# Variants of a minibinder against a phospholipid scramblase

The target is a phospholipid scramblase from Anura, or possibly one domain of it.

Target sequence: MAGPPVIPPGLENLVQMDEIRIKQTRRSTFQSYCTYDLLAPNGALLYQAEERRECCGPRIDVSVQNPHGQHVLLLLLPSSYCSWETQLQVSSGSGTLLGFIDRSWSTMNFTILTPTGEKSLKVQGPGWGGGFMSDANFQVIMYNSQAALGLITRVWRGMKKEFMSPNDYYTVKFPRDLDVKVKALLVACTIYIDFLHYEERNRSS

Starting binder sequence: QRFIVFADRENDRADLIRATPRGWPKVVITFQDGQVTILPDDDDPGLSLDELQRQFDEQLRRQGLDDFRRRFNERFDQLRRQ

Computed backbone of the complex, before any changes:
């Protein structure tokens, strides 16, 4: 299997991309339900992500779908009372494990892991106070050399007066020739970032 | 084998990145502040220095990074002559 990179089914549209925009289209604090549009820079819809919620289910359970309704990525963060579990499991639509995204317990720093647990990339968020009512930048860094590879940005667009809600979206930038599964893991990491950001906002005093 | 280049002009850095057989990226050569660093890769069957130079040169050319390309080749040629 280690020949040419294998494209997980349904992710073919990521092959030529070097930037993805992720925009939350619906979120409710009372109905554990949100959706995302995953867009090309020109605004074309590439995928939609949908949170799947069940009582007593996983803390995160998100399905990413193409316009034909085919599941192409599954994001799962198990729920556990006694666990410091921060490792998001990312699988293809067929259930093949693509990798993990492990979060530092007390910071917005992440490690992207291969299916065998090898550390590949780091995603480093802003320090204390960074990103409050301003853009938040998450540097995508090669684990073995600290070289910059890409950038995840939460683009702060201010508050809309008539809606009382933020109008933020994320951009995810990476080299065009990066392996598609790694691009998918960066997209998954961005959704993970959004879940954590939303939880902080809704739990702030 | 697939190679890519990522350039960071603010830090005067360009990196040659190779996909492992499983598709995961690893840096093979870093060119920063005029210095070349070659990183060992236990998964690679051992590309020659000439092949590594050719790959980095081609990727820099494809991305139009002519200043990095010229300076890298000059420095790499110096190192090979030692």
């Amino acid at each position: 299997m280690a020949g040419p990179p294998v494209i997980p089914p349904g992710l073919e549209n990521l092959v030529q991309m070097d930037e993805i925009r992720i925009k939350q289209t619906r979120r409710s604090t009372f109905q554990s339900y949100c959706t995302y549009d995953l867009l090309a820079p020109n605004g074309a819809l590439l995928y939609q992500a949908e949170e799947r919620r069940e009582c007593c289910g996983p803390r995160i359970d998100v399905s990413v779908q193409n316009p034909h309704g085919q599941h192409v990525l599954l994001l799962l963060l198990p729920s556990s009372y006694c666990s410091w579990e921060t490792q998001l499991q990312v699988s293809s639509g067929s259930g093949t494990l693509l990798g993990f995204i492990d979060r530092s317990w007390s910071t917005m720093n992440f490690t992207i892991l291969t299916p065998t647990g090898e550390k590949s990339l780091k995603v480093q968020g802003p320090g204390w106070g960074g990103g409050f009512m301003s853009d938040a930048n998450f540097q995508v860094i090669m684990y073995n050399s600290q070289a910059a590879l890409g950038l995840i940005t939460r683009v702060w667009r201010g508050m809309k007066k008539e809606f009382m809600s933020p109008n933020d979206y994320y951009t995810v930038k990476f080299p065009r020739d990066l392996d598609v599964k790694v691009k998918a893991l960066l997209v998954a990491c961005t959704i993970y970032i959004d879940f954590l950001h939303y939880e902080e906002r809704n739990r702030s005093s | 084998q697939r190679f890519i280049v990522f350039a960071d002009r603010e830090n005067d850095r360009a990196d040659l990145i190779r996909a492992t057989p499983r598709g995961w990226p690893k840096v093979v050569i870093t060119f920063q502040d005029g210095q070349v660093t070659i990183l060992p890769d236990d998964d690679d069957p051992g590309l020659s220095l000439d092949e590594l130079q050719r790959q980095f040169d081609e990727q820099l050319r494809r991305q139009g990074l002519d200043d990095f390309r010229r300076r890298f080749n000059e420095r790499f040629d110096q190192l090979r002559r030692q």

All structures and effects on binding described here are computed, and none has been measured.

## Step 1: Ile4Arg/Gly23Gln

In this binder, Ile4Arg/Gly23Gln is predicted to reduce binding. The pair puts a charge on the binder's first strand and a polar side chain on its third. Neither the start nor the variant can be placed reliably on the target, so contacts cannot explain the loss. The start remains the working design.

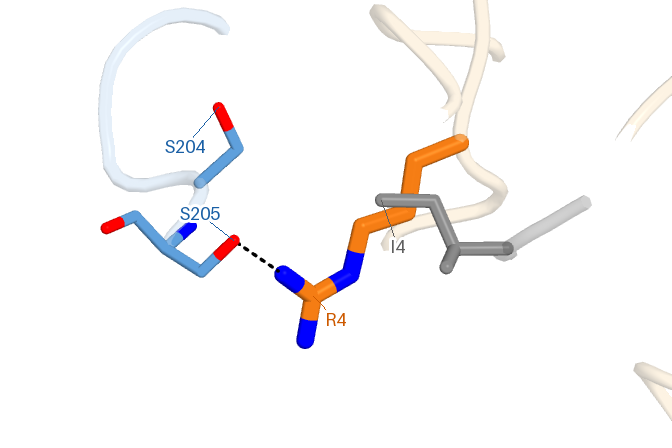
Ile4Arg with target Ser204 and Ser205, the old binder overlaid on the new pose; close-ups show the old side chain in gray, the new in orange and target residues in blue. Here and below, any dashes link polar atoms that lie close in one sampled model; the description keeps to bonds found in a majority of the models.

## Step 2: Ile17Met

For the Ile17Met variant, the computed affinity declines. Methionine keeps this second-strand position hydrophobic but lacks the β-branching that suits a strand. That may matter, although the binding geometry is uncertain with either residue.

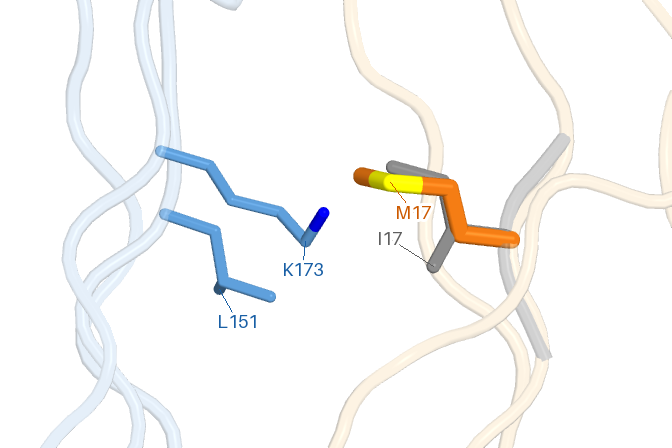
Ile17Met with target Leu151 and Lys173, the old binder overlaid on the new pose.

## Step 3: Pro21Val/Gly23Glu

The prediction for Pro21Val/Gly23Glu is that it is detrimental. A binder loop loses its rigid proline, and the third strand gains a negative charge. No dependable pose emerges, and the two effects cannot be separated.

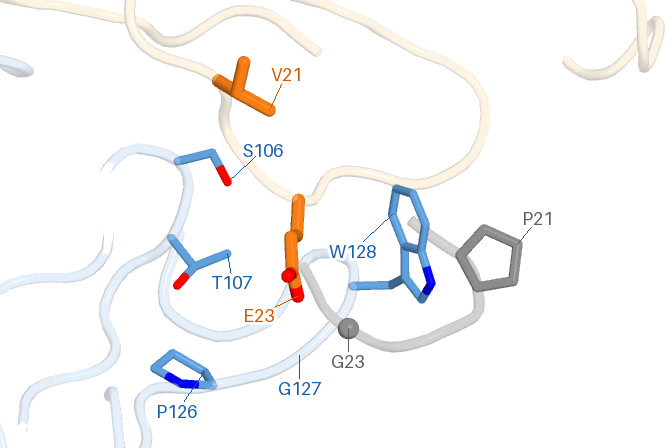
Pro21Val/Gly23Glu in the variant's pose, with target Ser106, Thr107, Pro126, Gly127 and Trp128.

## Step 4: Ile4Asn/Arg13Gln

When Ile4Asn/Arg13Gln is introduced, the modelled complex is weaker. Neutral amides replace a hydrophobic group on the binder's first strand and a positive charge on its second. With the placement still unsettled, no particular contact can be blamed.

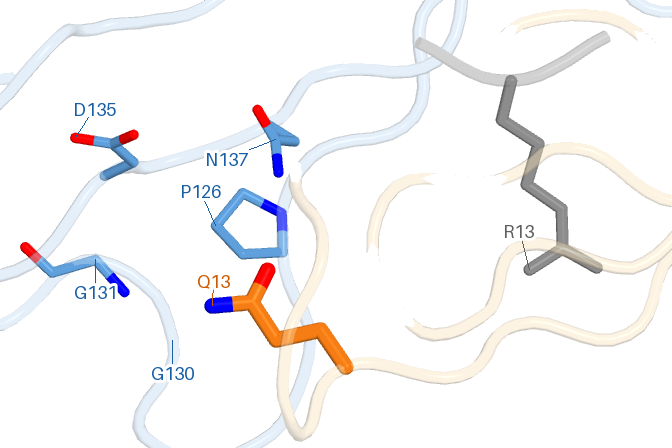
Arg13Gln in the variant's pose, with target Pro126, Gly130, Gly131, Asp135 and Asn137.

## Step 5: Gly23His/Trp24Glu

In this binder, Gly23His/Trp24Glu is expected to reduce binding. The third strand gains a ring at one position and trades a large aromatic surface for a carboxylate at the next. Either could be costly, but the model offers no trustworthy interface in which to judge them.

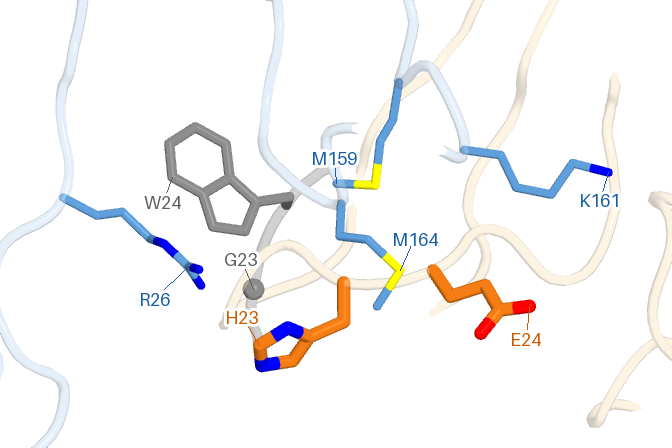
Gly23His/Trp24Glu in the variant's pose, with target Arg26, Met159, Lys161 and Met164.

## Step 6: Trp24Leu

For the Trp24Leu variant, the predicted affinity declines. Leucine is nonpolar but smaller than tryptophan, which suggests that hydrophobicity alone is not enough at binder position 24. The pose is too uncertain to support that inference with contacts.

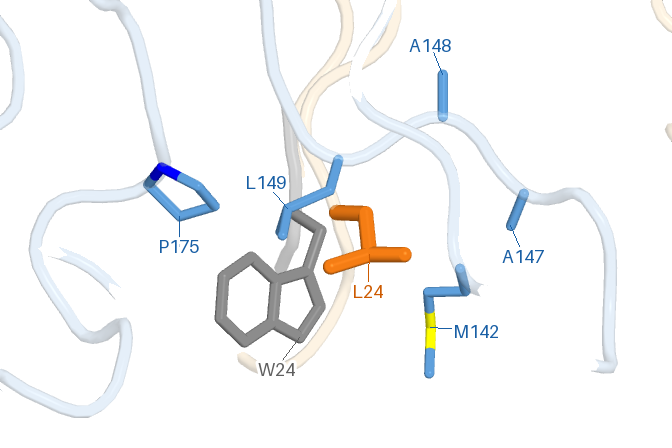
Trp24Leu in the variant's pose, with target Met142, Ala147, Ala148, Leu149 and Pro175.

## Step 7: Trp24Arg

The computed verdict on Trp24Arg is detrimental, again without a settled pose. Arginine is long and ends in a flat group, but it is charged. Since leucine also falls short at this binder position, the broad indole ring itself may be what counts.

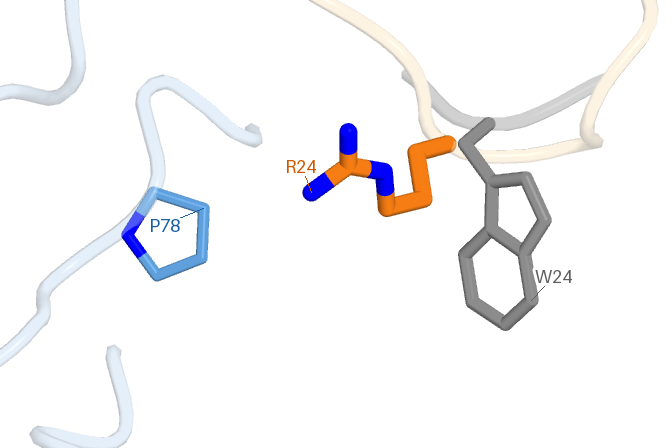
Trp24Arg in the variant's pose, with target Pro78.

## Step 8: Gly23Pro

When Gly23Pro is introduced, the complex is predicted to be weaker. Proline restricts the backbone and removes an amide hydrogen, which could disturb the binder's third strand. There are no reliable contacts against which to check this.

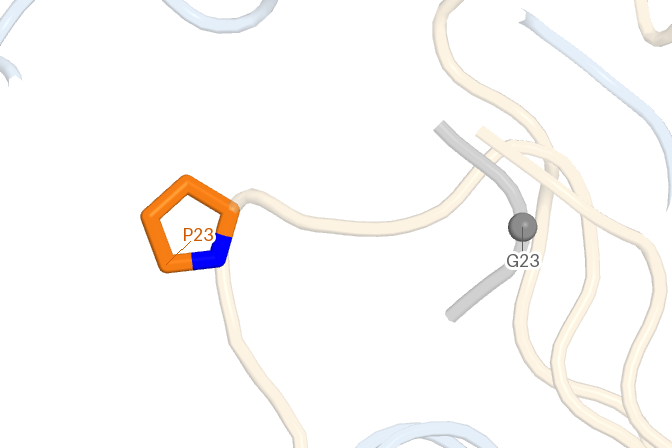
Gly23Pro in the variant's pose, with no target residue near enough to draw.

## Step 9: Pro21Ile/Val27Tyr

In this binder, Pro21Ile/Val27Tyr reduces modelled binding. The loop proline gives way to a branched side chain, and a bulky phenol replaces valine on the third strand. The binder's location remains doubtful, and neither mutation is tested alone.

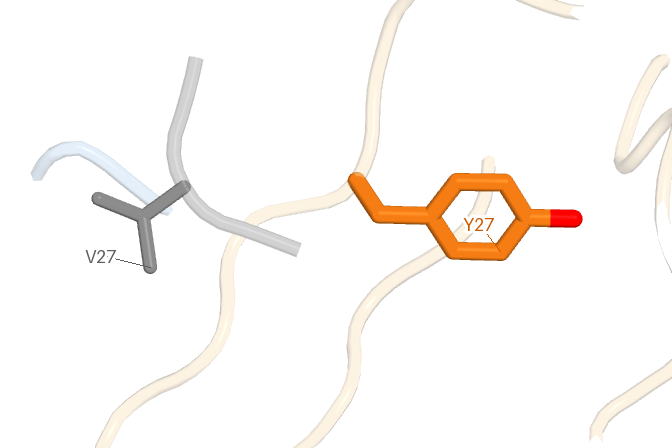
Val27Tyr in the variant's pose, with no target residue near enough to draw.

## Step 10: Gly23His

For the Gly23His variant, the expected affinity declines. Histidine is thus unfavorable even with binder Trp24 intact. No firm pose explains why, but the losses with both histidine and proline suggest a need for glycine's small size or flexibility. The working design is still the start.

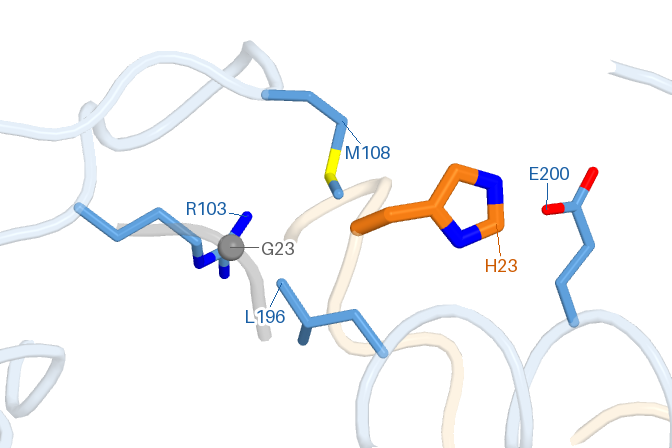
Gly23His in the variant's pose, with target Arg103, Met108, Leu196 and Glu200.

## Step 11: Val27Thr

Val27Thr is predicted to be beneficial. With valine at this third-strand position the binder has no definite placement, whereas with threonine it settles against the target. Binder Thr27 rests against Ser145, in a target loop, and forms a hydrogen bond with it.

Threonine has nearly the shape of valine, with a hydroxyl in place of one methyl group. It plausibly preserves the strand while giving a polar loop a polar partner. The variant becomes the working design.

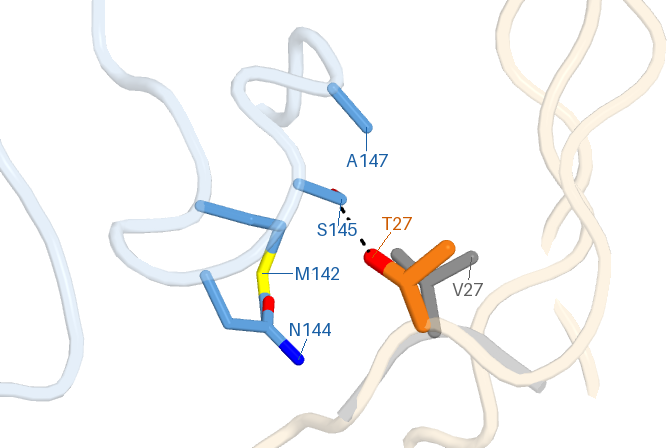
Val27Thr with target Met142, Asn144, Ser145 and Ala147.

## Step 12: Arg22Asp

When Arg22Asp is introduced, the computed complex is tighter. In this binder loop, arginine only grazes target Asp179, while aspartate is joined to target Lys181 by a backbone hydrogen bond. Elsewhere, binder Leu39 comes to lie against target Ser145, and binder Ile4 loses its contact with target Pro175.

Because the new bond involves backbone, the side chain may help indirectly, by shaping the loop or by placing a negative charge near the lysine. Asp22 is carried forward with Thr27.

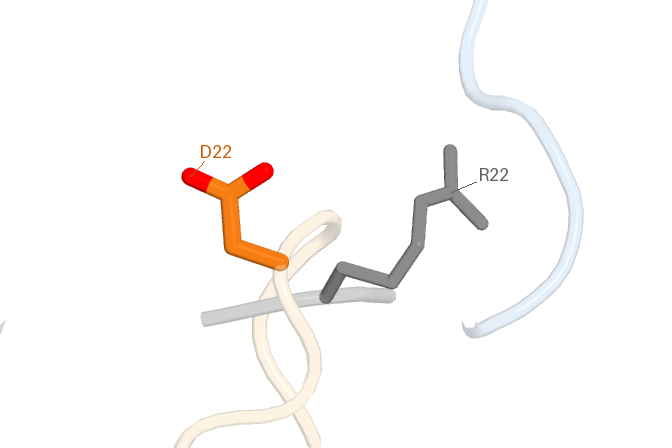
Arg22Asp, the old binder overlaid on the new pose, with no target residue near enough to draw.

## Step 13: Arg13Lys

In this binder, Arg13Lys is predicted to reduce binding. From the second strand, Arg13 hydrogen-bonds to the backbone of target Ser145 and leans on target Ala147, whereas lysine makes no lasting contact. Binder Thr27 also loses a backbone hydrogen bond to target Asn144, and binder Trp24 parts from target Ile112, although binder Ile4 regains target Pro175.

Both residues are positive, so charge alone seems insufficient. The reach and hydrogen-bonding geometry of arginine's guanidinium probably suit the target loop better. The working design keeps Arg13.

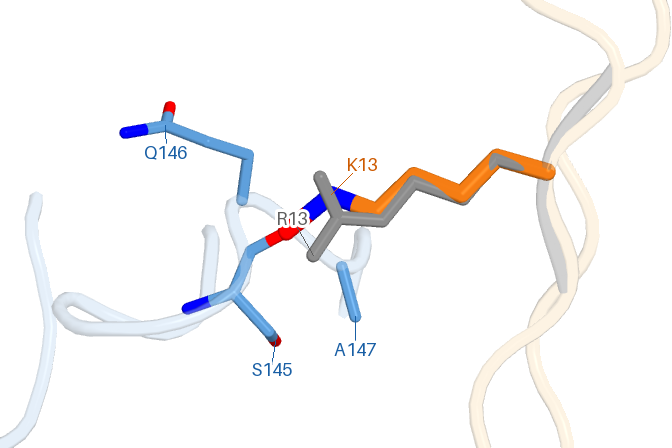
Arg13Lys in the variant's pose, with target Ser145, Gln146 and Ala147.

## Step 14: Leu39Ile

For the Leu39Ile variant, the modelled affinity holds about steady. Either isomer in this binder loop lies against target Ser145, so the position of the branch appears to matter little. Binder Ile4 and Ile17 pick up contacts with target Pro175 and Met142, respectively, without a clear benefit. Added contacts do not always mean a better design, and Leu39 stays.

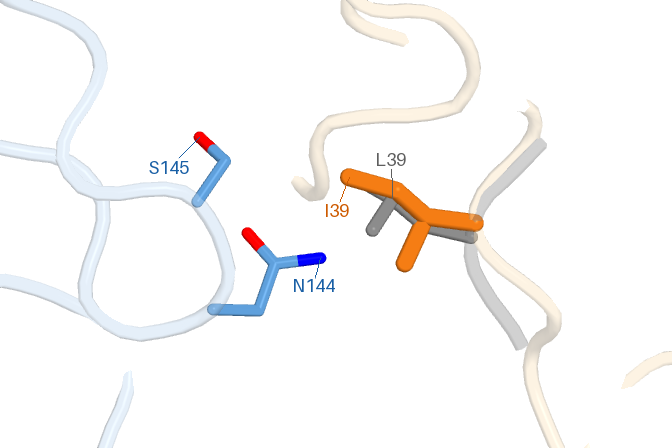
Leu39Ile with target Asn144 and Ser145.

## Step 15: Gly23Lys/Trp24Ser

The computed verdict on Gly23Lys/Trp24Ser is strongly detrimental. In the working design, binder Trp24 nestles among target Ile112, Thr114, Pro115 and Ser120 and the helical residues Lys181, Val182 and Leu185. Binder Gly23 just brushes target Asp179, Lys181 and Val182. The variant can no longer be placed with confidence.

Serine is probably too small and polar for this largely nonpolar site, and lysine may crowd the target helix or repel its Lys181. Both readings agree with the earlier losses at these positions, but their shares in this result are unknown. Neither mutation is kept.

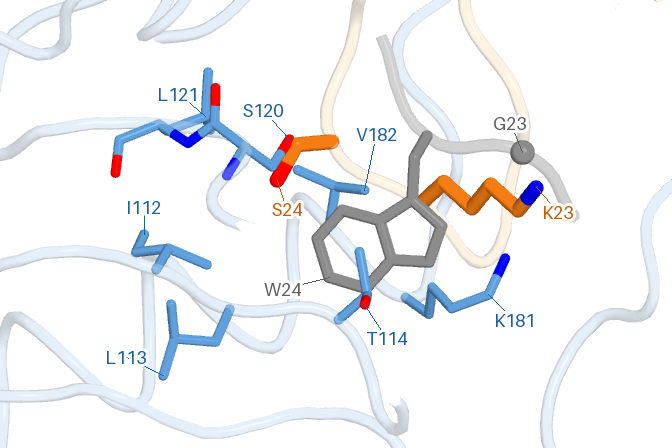
Gly23Lys/Trp24Ser overlaid on the earlier design's pose, with target Ile112, Leu113, Thr114, Ser120, Leu121, Lys181 and Val182.

## Step 16: Ala19Leu/Thr27Leu

When Ala19Leu/Thr27Leu is introduced, the complex is predicted to be tighter. On the binder's second strand, Ala19 has no persistent partner, while Leu19 lightly touches target Asp177 and Asp179. Binder position 27 gives up its hydrogen bonds to target Asn144 and Ser145, and the leucine sits instead against target Met142 and Ala147.

Nonpolar contact grows elsewhere too, as binder Ile4, Ile17 and Pro25 meet target Pro175, Met142 and Leu149, respectively. Binder Arg13 lets go of target Ser145 and Ala147, and binder Asp15 also leaves Ala147. Hydrophobic packing may outweigh the lost hydrogen bonds, though neither mutation can be credited alone. Both enter the working design.

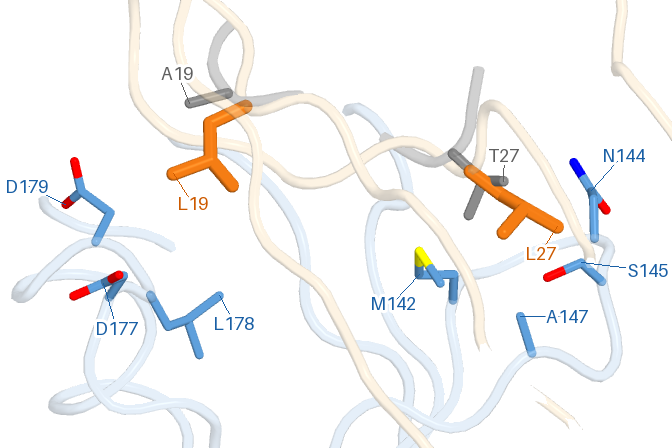
Ala19Leu/Thr27Leu with target Met142, Asn144, Ser145, Ala147, Asp177, Leu178 and Asp179.

## Step 17: Phe6Thr/Leu27Thr

In this binder, Phe6Thr/Leu27Thr boosts predicted binding. On the first strand, Phe6 lies against target Ala148 and Leu149, whereas Thr6 hydrogen-bonds to the backbone of Ala148. Back to threonine, binder position 27 leaves target Met142 and Ala147 and recovers its bonds to target Asn144 and Ser145. Binder Arg13 and Asp15 regain their former contacts, while binder Pro25 loses target Leu149.

The polar network thus returns while the packing of binder Ile4 and Ile17 persists. That combination may explain the gain, although the two mutations are not separated. Both are kept.

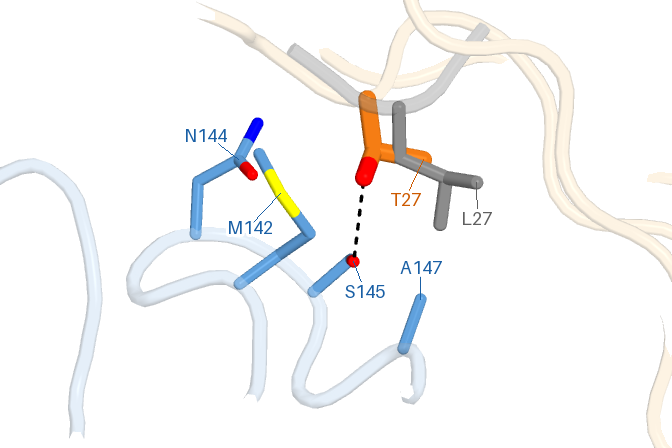
Leu27Thr with target Met142, Asn144, Ser145 and Ala147.

## The resulting design

The design from step 17 is the best of the series. It differs from the start by Phe6Thr/Ala19Leu/Arg22Asp/Val27Thr, is predicted to bind far better, and has a confidently modelled interface.

Final binder sequence: QRFIVTADRENDRADLIRLTPDGWPKTVITFQDGQVTILPDDDDPGLSLDELQRQFDEQLRRQGLDDFRRRFNERFDQLRRQ

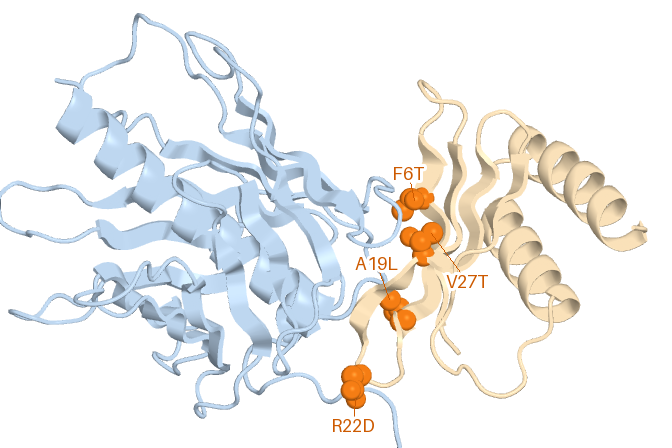
The whole final complex, with the target in pale blue, the binder in pale orange and the side chains that differ from the start as orange spheres.

## What this target wants from a binder

The predictions favor a large aromatic anchor, binder Trp24, set among target Ile112, Thr114, Pro115, Ser120, Val182 and Leu185. They favor glycine just before it, and aspartate over arginine at binder position 22, beside target Lys181. Smaller nonpolar residues extend the modelled interface: binder Ile4 meets target Pro175, Asp177 and Leu178, while binder Ile17 and Pro25 share target Met142.

Along the target loop from Asn144 to Ala148, the best model uses hydrogen-bonding partners, namely binder Thr6, Arg13 and Thr27. Leucine at position 27 is also accommodated when introduced with Leu19. Binder Arg2 and Arg62 form salt bridges with target Asp179 and Asp177, respectively, though no step tests their worth.

The predictions argue against exchanging binder Trp24 for a smaller or charged residue, putting proline or a bulky side chain at position 23, and treating lysine as a substitute for Arg13.